# Antibody Fv designs against a bacterial four-helix bundle copper-binding protein

Target sequence: MIDMSSNNDCPHCCRECIDICTLCAQAVARNSRNLAAICALCADICDWCAEQCGAHDHEHCRKCAEACRACAESCREMAA

Starting Fv, with each chain numbered sequentially: VH: QVQLTESGPGLVAPSQSLSITCTVSGFLLIVYDIHWVRQPPGKGLEWLVVIKHYGRKDYNSALKSRLSISKDNSKSQVFLKMNSLQTDDTAMYYCARNSPMDYWGQGTTLTVSS VL: DIELTQSPATLSVTPGDSVSLSCRASQSVVYELHWYQQKSHESPRLLIKYADTLVSGIPSRFSGSGSGTDFTLSINSVETEDFGMYFCQQELGIPYTFGGGTKLEIK

Modelled complex:
């Protein structure tokens, strides 16, 4: 849940990043014909989440940003 | 292998427009962002613009009124246009992949001179 | 705009020396700070991303540290191939900006 008194989207976007990365992994596992589209969306959501988390100097935000960047890189490679 | 190649006119008169093309290979524009960066002779680097893989664009606000960027995903090409050129726009122009910019083209020189 | 100030402007060293290059930001960029090398007549090359993460393929003698406003690129035992320009870059805020560079040259 986002704290209305701050501009920190990090907890919310971390959840979305986890969800889309999970979908991307499932799409790979089943050889989805929509893999390229799912991976492009995954890269976009994970880039956005890394931006949100990277704006905050908290350890959990940094860890989330690093995880999102790793997922985005993987998704970009899978789309190819 | 990942490759970016810039091509442009080389020499342009003041007040004219610049059009430069970045042609890429070894990756897809549908999942990678492309930046344009310039470097005047003997000087540092100036970021100009990025086109994100979904088509969102972010501009250096100092230049936004003169810049436009577009791409053709199927042709693996990104296009930069700059209007109202002046002599201080003389520089090497690079395209580069992603954030941080992990692959760069060789650059293309633009000279703006009468 | 977030301004990045690099120091020193020029650093003259002998191969084998260890050096540190400074980059200071006008406001916090958290850890959204990257380092590039540019040799004469070449394109920039990404060395360090997110303050401290070595890019694949870059020699381990390069390392980065810092966060917020104060960042350092370190080269342990400079080799002759390391001479050239070094730029820091921030990507926390638009416009993305580069420092003015540090020239690493042979003494």
């Amino acid at each position: 849940m986002i704290d209305m008194s701050s501009n920190n989207d990090c907890p919310h976007c971390c959840r979305e990043c986890i969800d889309i990365c999970t979908l991307c992994a499932q799409a790979v596992a089943r050889n989805s014909r929509n893999l390229a589209a799912i991976c492009a969306l995954c890269a976009d959501i994970c880039d956005w989440c890394a931006e949100q988390c990277g704006a905050h100097d908290h350890e959990h935000c940094r860890k989330c940003a690093e995880a999102c960047r790793a997922c985005a890189e993987s998704c970009r490679e899978m789309a190819a | 292998q990942v490759q970016l190649t810039e091509s442009g006119p080389g020499l342009v008169a003041p007040s004219q427009s610049l059009s430069i093309t970045c042609t890429v290979s070894g990756f897809l524009l549908i999942v990678y962002d492309i930046h344009w960066v310039r470097q005047p002779p003997g000087k540092g680097l100036e970021w100009l613009v990025v086109i994100k893989h979904y088509g969102r664009k972010d501009y250096n606000s100092a230049l936004k009124s003169r810049l436009s960027i577009s791409k053709d995903n199927s042709k693996s090409q990104v296009f930069l246009k700059m209007n109202s050129l002046q002599t201080d726009d003389t520089a090497m122009y690079y395209c580069a992949r992603n954030s941080p910019m992990d692959y760069w083209g060789q650059g293309t020189t633009l000279t703006v001179s009468s | 705009d977030i301004e990045l100030t690099q120091s020193p402007a020029t650093l003259s060293v002998t191969p084998g020396d260890s050096v540190s290059l400074s980059c200071r930001a006008s406001q916090s960029v958290v850890y959204e700070l990257h380092w590039y090398q540019q040799k004469s007549h070449e394109s920039p090359r990404l060395l360090i991303k997110y303050a401290d993460t070595l890019v694949s393929g870059i020699p381990s003698r390069f390392s980065g540290s810092g966060s917020g406003t104060d960042f350092t690129l370190s080269i342990n035992s400079v080799e002759t191939e390391d001479f050239g320009m070094y730029f820091c870059q921030q990507e926390l805020g638009i416009p993305y900006t580069f420092g003015g560079g540090t020239k690493l040259e042979i003494k």

All structures and binding outcomes described here came from computation, not from measurement.

## Heavy-chain p.Val31Tyr/p.Tyr54Ser and light-chain p.Tyr31Leu

The first candidate combined heavy-chain p.Val31Tyr/p.Tyr54Ser with light-chain p.Tyr31Leu, and predicted affinity fell far below that of the starting design.

Heavy-chain Val31, in CDR-H1, had rested against target Ala40, Arg76 and Ala79, with a backbone hydrogen bond to Arg76. Heavy-chain Tyr54, in CDR-H2, had covered target Ala40, Leu41 and Asp44, while light-chain Tyr31, in CDR-L1, lay against target Arg62. The candidate could not be placed reliably on the target. Crowding at one site or lost surface at the others might have been responsible, but the effects could not be separated.

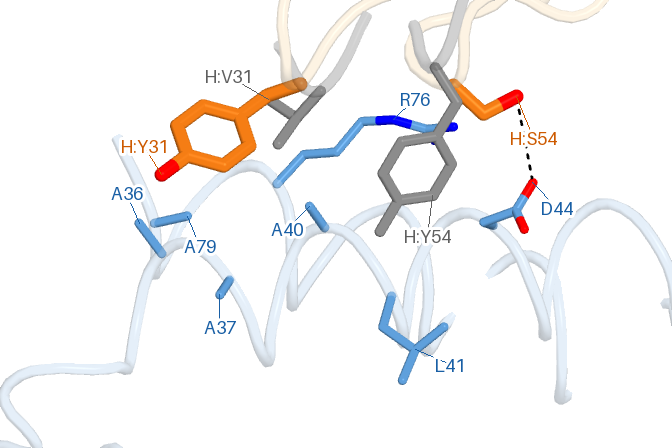
Heavy-chain p.Val31Tyr/p.Tyr54Ser near target Ala40, Leu41, Asp44, Arg76 and Ala79, with old side chains in gray, new ones in orange and target residues in blue. Dashes in these pictures mark polar contacts in a single prediction; the text follows the consensus of the predictions, so the two can differ.

## Heavy-chain p.His53Gln

With heavy-chain p.His53Gln alone, computed binding went down sharply from the start.

This CDR-H2 histidine had hydrogen-bonded to the backbone of target Ala40 and sat against Ala43 and Asp44. Glutamine can also form hydrogen bonds, but it is more flexible and has no ring. No dependable binding geometry emerged, suggesting that the starting interface relied on the histidine's fit.

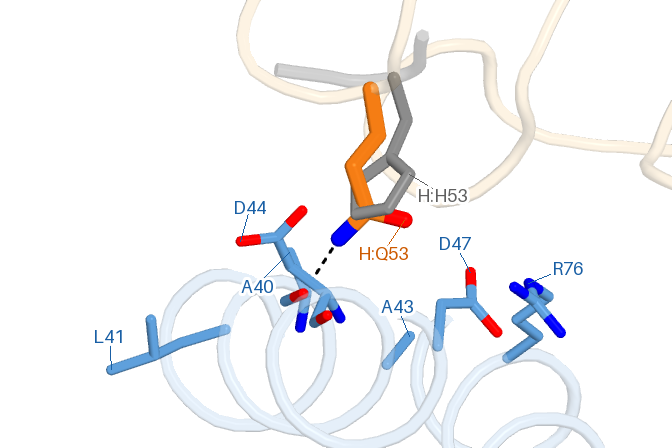
Heavy-chain p.His53Gln beside target Ala40, Ala43, Asp44 and Asp47.

## Heavy-chain p.Tyr32Pro/p.Asn98Gly and light-chain p.Glu32Leu

Heavy-chain p.Tyr32Pro/p.Asn98Gly together with light-chain p.Glu32Leu came out far behind the starting design in the prediction.

Heavy-chain Tyr32, in CDR-H1, had leaned on target Arg76, which Asn98 in CDR-H3 only grazed. Light-chain Glu32, in CDR-L1, had formed a salt bridge with target Arg69. The new complex was too uncertain to interpret. Leucine could not replace the charge pair, and proline and glycine can both alter loop shape, so any of the three may have contributed.

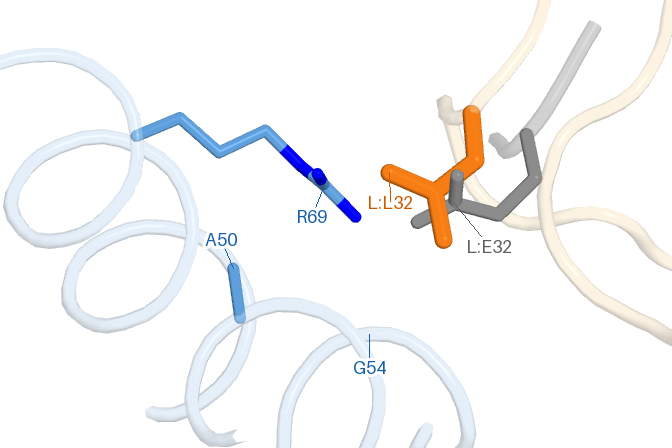
Light-chain p.Glu32Leu near target Gly54 and Arg69.

## Heavy-chain p.Asp33Arg

The next candidate carried heavy-chain p.Asp33Arg, and predicted affinity rose greatly over the start.

Asp33, in CDR-H1, had placed a negative charge close to target Asp47. Arginine removed that pairing and formed a salt bridge with target Glu51. Replacing repulsion with attraction on this acidic stretch of helix probably explained the gain.

Other contacts shifted too. Heavy-chain His53 exchanged its bond to the backbone of target Ala40 for hydrogen bonds to Asp44 and Asp47, and heavy-chain Ile30 settled against Ala40. Heavy-chain Val31 left target Ala79, and light-chain Val30 left target Ala55. This candidate became the running best.

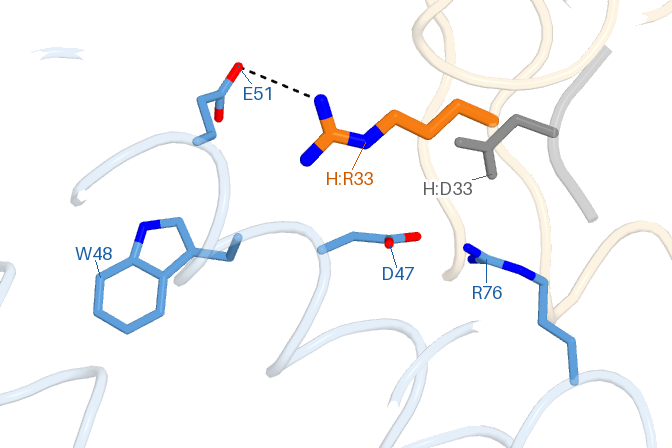
Heavy-chain p.Asp33Arg with target Asp47, Trp48 and Glu51.

## Heavy-chain p.Ile30Gln and light-chain p.Tyr31Asn/p.Leu92Tyr

Adding heavy-chain p.Ile30Gln and light-chain p.Tyr31Asn/p.Leu92Tyr gave a candidate far inferior to the running best by the score.

Heavy-chain Ile30 had touched target Ala40, light-chain Tyr31 had met Arg62, and light-chain Leu92, in CDR-L3, had rested on Ala55. The prediction no longer settled on a trustworthy complex. Two of these side chains had become more polar and the third bulkier, which may have spoiled close packing, although none was tested alone.

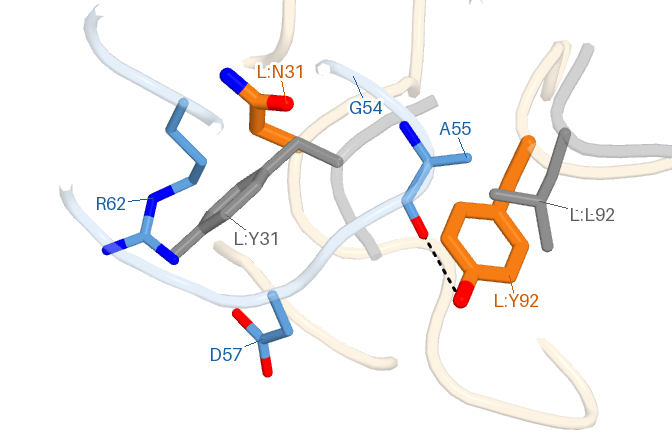
Light-chain p.Tyr31Asn/p.Leu92Tyr near target Ala55, Asp57 and Arg62.

## Heavy-chain p.Leu28Tyr/p.Ile30Val/p.Arg33His

Predicted affinity decreased from the running best with three CDR-H1 changes, heavy-chain p.Leu28Tyr/p.Ile30Val/p.Arg33His.

Tyr28 lay against target Ala79 and Ala80, which leucine had only brushed. However, the shorter Val30 lost target Ala40, and His33 scarcely reached Asp47 and Glu51. Heavy-chain Lys52 picked up a salt bridge to Glu51 in place of the arginine's. Elsewhere on the heavy chain, Val31 lost its backbone bond to target Arg76, His53 its packing against Asp47, and Tyr54 its contact with Leu41. The losses apparently outweighed the gains, without singling out one change.

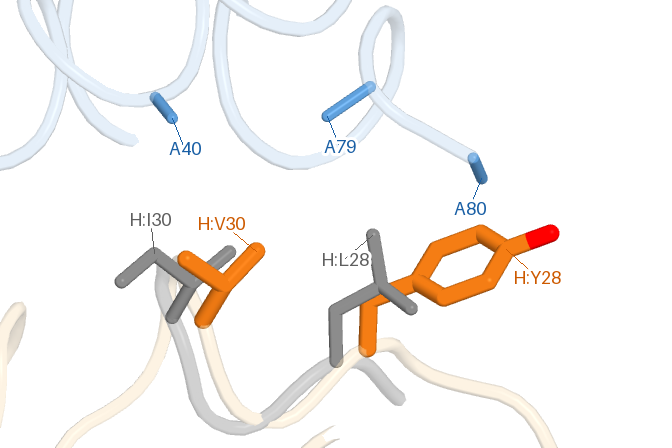
Heavy-chain p.Leu28Tyr/p.Ile30Val near target Ala40, Ala79 and Ala80.

## Heavy-chain p.His53Gln alongside Arg33

Heavy-chain p.His53Gln was tried again, now with Arg33 present, and came out behind the running best in the prediction.

Histidine had both touched and hydrogen-bonded to target Asp44 and Asp47. Glutamine kept only the packing against Asp44 and the bond to Asp47, a thinner set of interactions that plausibly accounted for the decline. This time the complex remained well defined, perhaps because Arg33 helped anchor it.

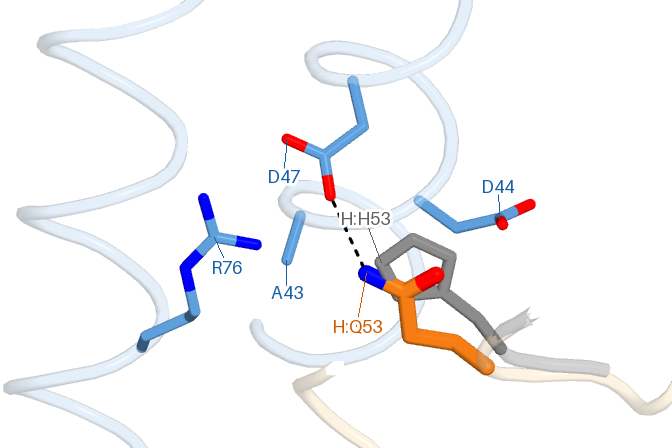
Heavy-chain p.His53Gln near target Ala43, Asp44 and Asp47.

## Heavy-chain p.Tyr54Leu

After heavy-chain p.Tyr54Leu, computed binding stayed about level with the running best.

Leucine retained the tyrosine's contacts with target Leu41 and Asp44 and added Ala40, while heavy-chain Leu28 reached target Ala79. The site appeared to need hydrophobic surface more than a ring or hydroxyl. The change was not kept at this stage.

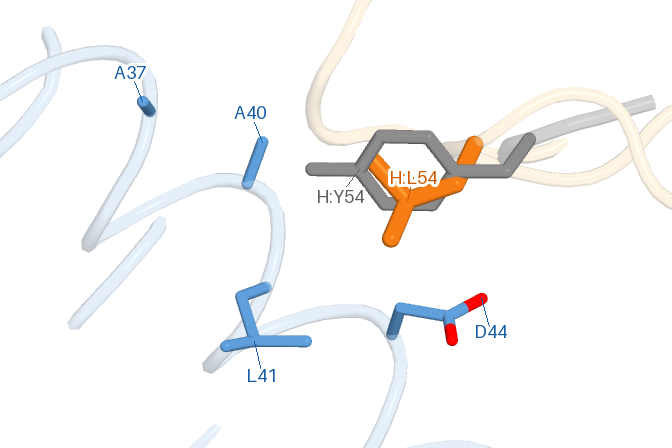
Heavy-chain p.Tyr54Leu beside target Ala40, Leu41 and Asp44.

## Light-chain p.Pro95Leu

Light-chain p.Pro95Leu, in CDR-L3, was inferior to the running best by the score.

Neither residue made a lasting contact with the target, so the contacts did not explain the result. Proline restricts the backbone and may have helped hold the loop in shape.

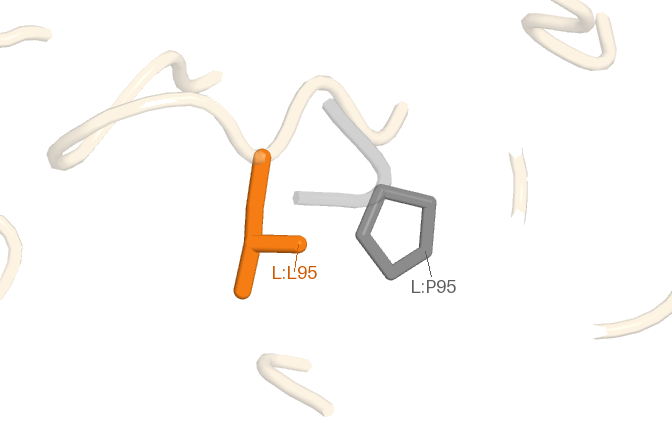
Light-chain p.Pro95Leu, with no target residue close enough to be drawn.

## Heavy-chain p.Tyr32Phe

Predicted affinity was essentially unchanged from the running best with heavy-chain p.Tyr32Phe.

Phenylalanine lay against target Arg76 as tyrosine had, and heavy-chain Leu28 gained contact with target Ala79. The hydroxyl therefore seemed dispensable, as expected if the ring supplied the useful interaction with arginine. Tyr32 was retained.

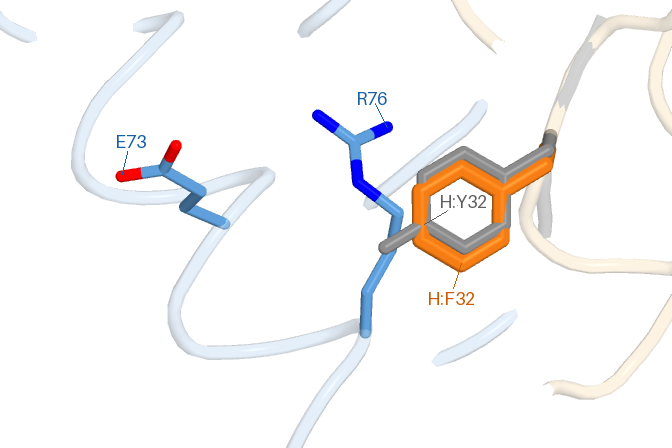
Heavy-chain p.Tyr32Phe near target Glu73 and Arg76.

## Heavy-chain p.Tyr32Asp

At the same position, heavy-chain p.Tyr32Asp sent computed binding down steeply from the running best.

Aspartate might in principle have paired with target Arg76, but the ring contact was gone and no reliable arrangement was found. Taken with the phenylalanine result, this suggested that a broad aromatic surface mattered more here than an opposite charge.

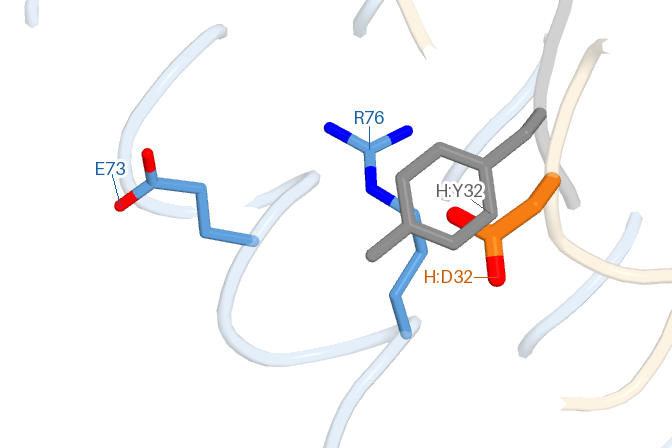
Heavy-chain p.Tyr32Asp near target Glu73 and Arg76.

## Heavy-chain p.Ile34Phe

Predicted affinity increased over the running best with heavy-chain p.Ile34Phe.

Neither side chain at this CDR-H1 position touched the target consistently. Heavy-chain Leu28 gained contact with target Ala79, but that had also happened in two candidates with level outcomes, so it was a weak explanation. The larger residue may have supported the loop from within. This candidate became the running best.

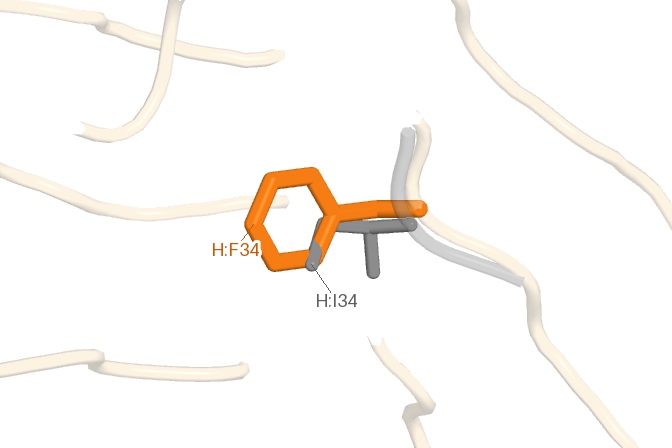
Heavy-chain p.Ile34Phe, with no target residue near enough to show.

## Heavy-chain p.His53Gln/p.Tyr54Leu/p.Asp58Tyr

Three CDR-H2 changes, heavy-chain p.His53Gln/p.Tyr54Leu/p.Asp58Tyr, came out ahead of the running best in the prediction.

Gln53 kept the histidine's packing against target Ala43 and Asp44 and its hydrogen bond to Asp47, but not the bond to Asp44 or the packing against Asp47. Leu54 preserved the contacts with target Leu41 and Asp44. Position 58 had no steady target contact before or after. Heavy-chain Val31 gained target Cys39 and lost its backbone bond to Arg76. Also lost were a salt bridge from heavy-chain Arg56 to target Asp44 and a hydrogen bond from light-chain Tyr96 to target Glu51.

These contacts did not account for the gain. In earlier backgrounds, Gln53 alone had lowered predicted affinity and Leu54 had left it level. Removing the charge of Asp58 might have helped against an acidic surface, but that change was never isolated. All three were carried into the running best.

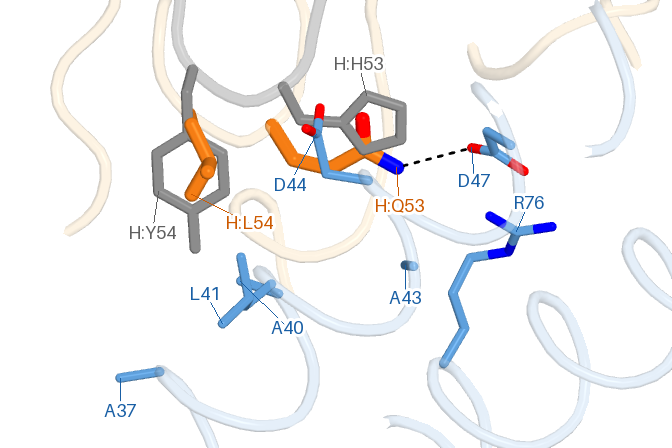
Heavy-chain p.His53Gln/p.Tyr54Leu beside target Leu41, Ala43, Asp44 and Asp47.

## Heavy-chain p.Arg33Tyr

With heavy-chain p.Arg33Tyr, predicted affinity fell below the running best.

Tyrosine rested against target Asp47 but could not reproduce the salt bridge to Glu51. Heavy-chain Lys52 again paired with Glu51, without making up the difference. This single change supported the inference that positive charge at position 33 was valuable in itself, beyond the removal of the original aspartate.

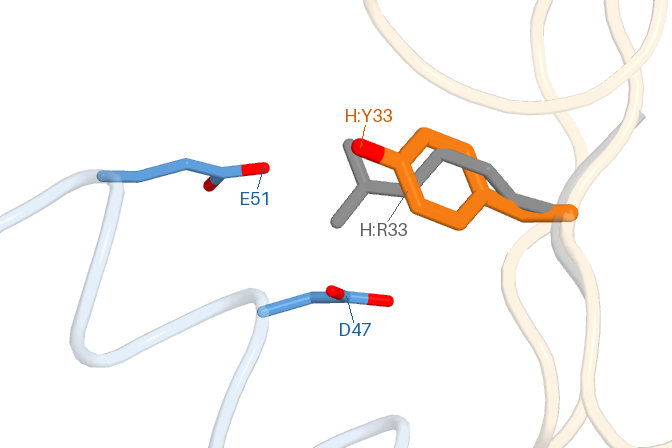
Heavy-chain p.Arg33Tyr with target Asp47 and Glu51.

## Heavy-chain p.Gln53Arg

Heavy-chain p.Gln53Arg was far inferior to the running best by the score.

Glutamine had fitted against target Ala43 and Asp44 while hydrogen-bonding to Asp47. Despite those two acidic neighbors, arginine yielded no credible complex. Its length may have been too great for a position so close to the helix.

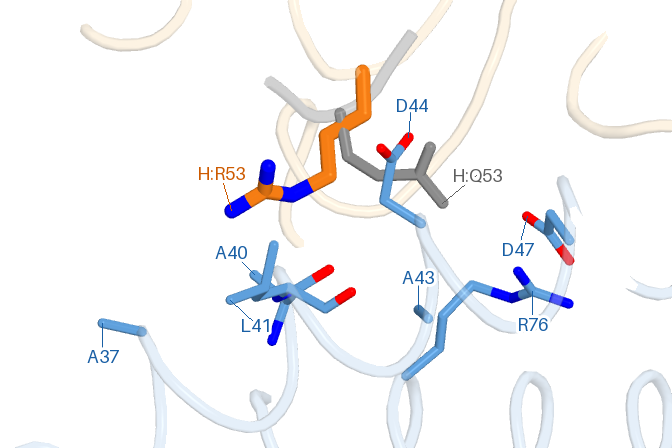
Heavy-chain p.Gln53Arg near target Ala43, Asp44, Asp47 and Arg76.

## The overall best design

The best candidate carried heavy-chain p.Asp33Arg/p.Ile34Phe/p.His53Gln/p.Tyr54Leu/p.Asp58Tyr and the original light chain. Its predicted affinity was far above that of the start, and its interface was modelled with confidence.

Final sequence: VH: QVQLTESGPGLVAPSQSLSITCTVSGFLLIVYRFHWVRQPPGKGLEWLVVIKQLGRKYYNSALKSRLSISKDNSKSQVFLKMNSLQTDDTAMYYCARNSPMDYWGQGTTLTVSS VL: DIELTQSPATLSVTPGDSVSLSCRASQSVVYELHWYQQKSHESPRLLIKYADTLVSGIPSRFSGSGSGTDFTLSINSVETEDFGMYFCQQELGIPYTFGGGTKLEIK

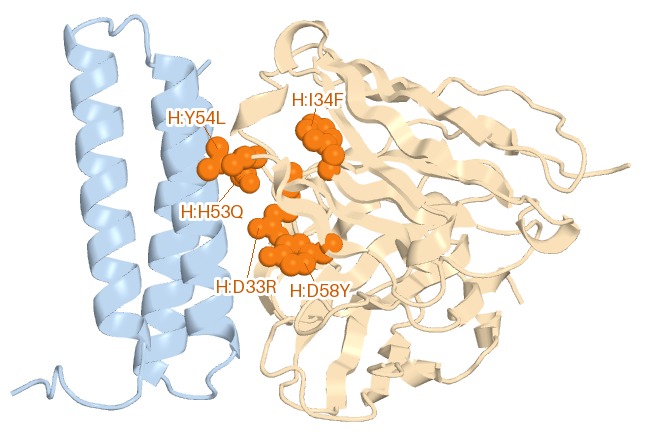
The whole final complex, with the target in pale blue, the binder in pale orange and side chains that differ from the start as orange spheres.

## What the predictions favored against this target

The clearest preference was for arginine at heavy-chain position 33, paired with target Glu51. Aspartate and tyrosine there were both inferior by the score. That preference for positive charge did not extend to heavy-chain position 53, where the predictions favored a moderately sized hydrogen-bonding residue facing target Asp44 and Asp47. Histidine came out ahead in single comparisons, glutamine succeeded only within the combined CDR-H2 change, and arginine was strongly disfavored.

The predictions favored an aromatic ring over aspartate at heavy-chain position 32, against target Arg76, and accepted tyrosine or leucine at position 54, against target Leu41. Heavy-chain Leu28, Ile30 and Val31 supplied nonpolar cover for target Ala36, Cys39 and Ala40, though none was varied alone.

On the light chain, Glu32 and Asp52 formed salt bridges with target Arg69 and Arg62, respectively, backed by Tyr50 and Tyr31. Light-chain Val30 and Leu92 covered target Ala55. Candidates altering light-chain Tyr31, Glu32 or Leu92 all fell far behind in the prediction, but each carried several changes, so keeping these residues was a cautious default. Away from direct contact, the predictions favored phenylalanine over isoleucine at heavy-chain position 34 and proline over leucine at light-chain position 95, possibly because both supported the loops that met the target.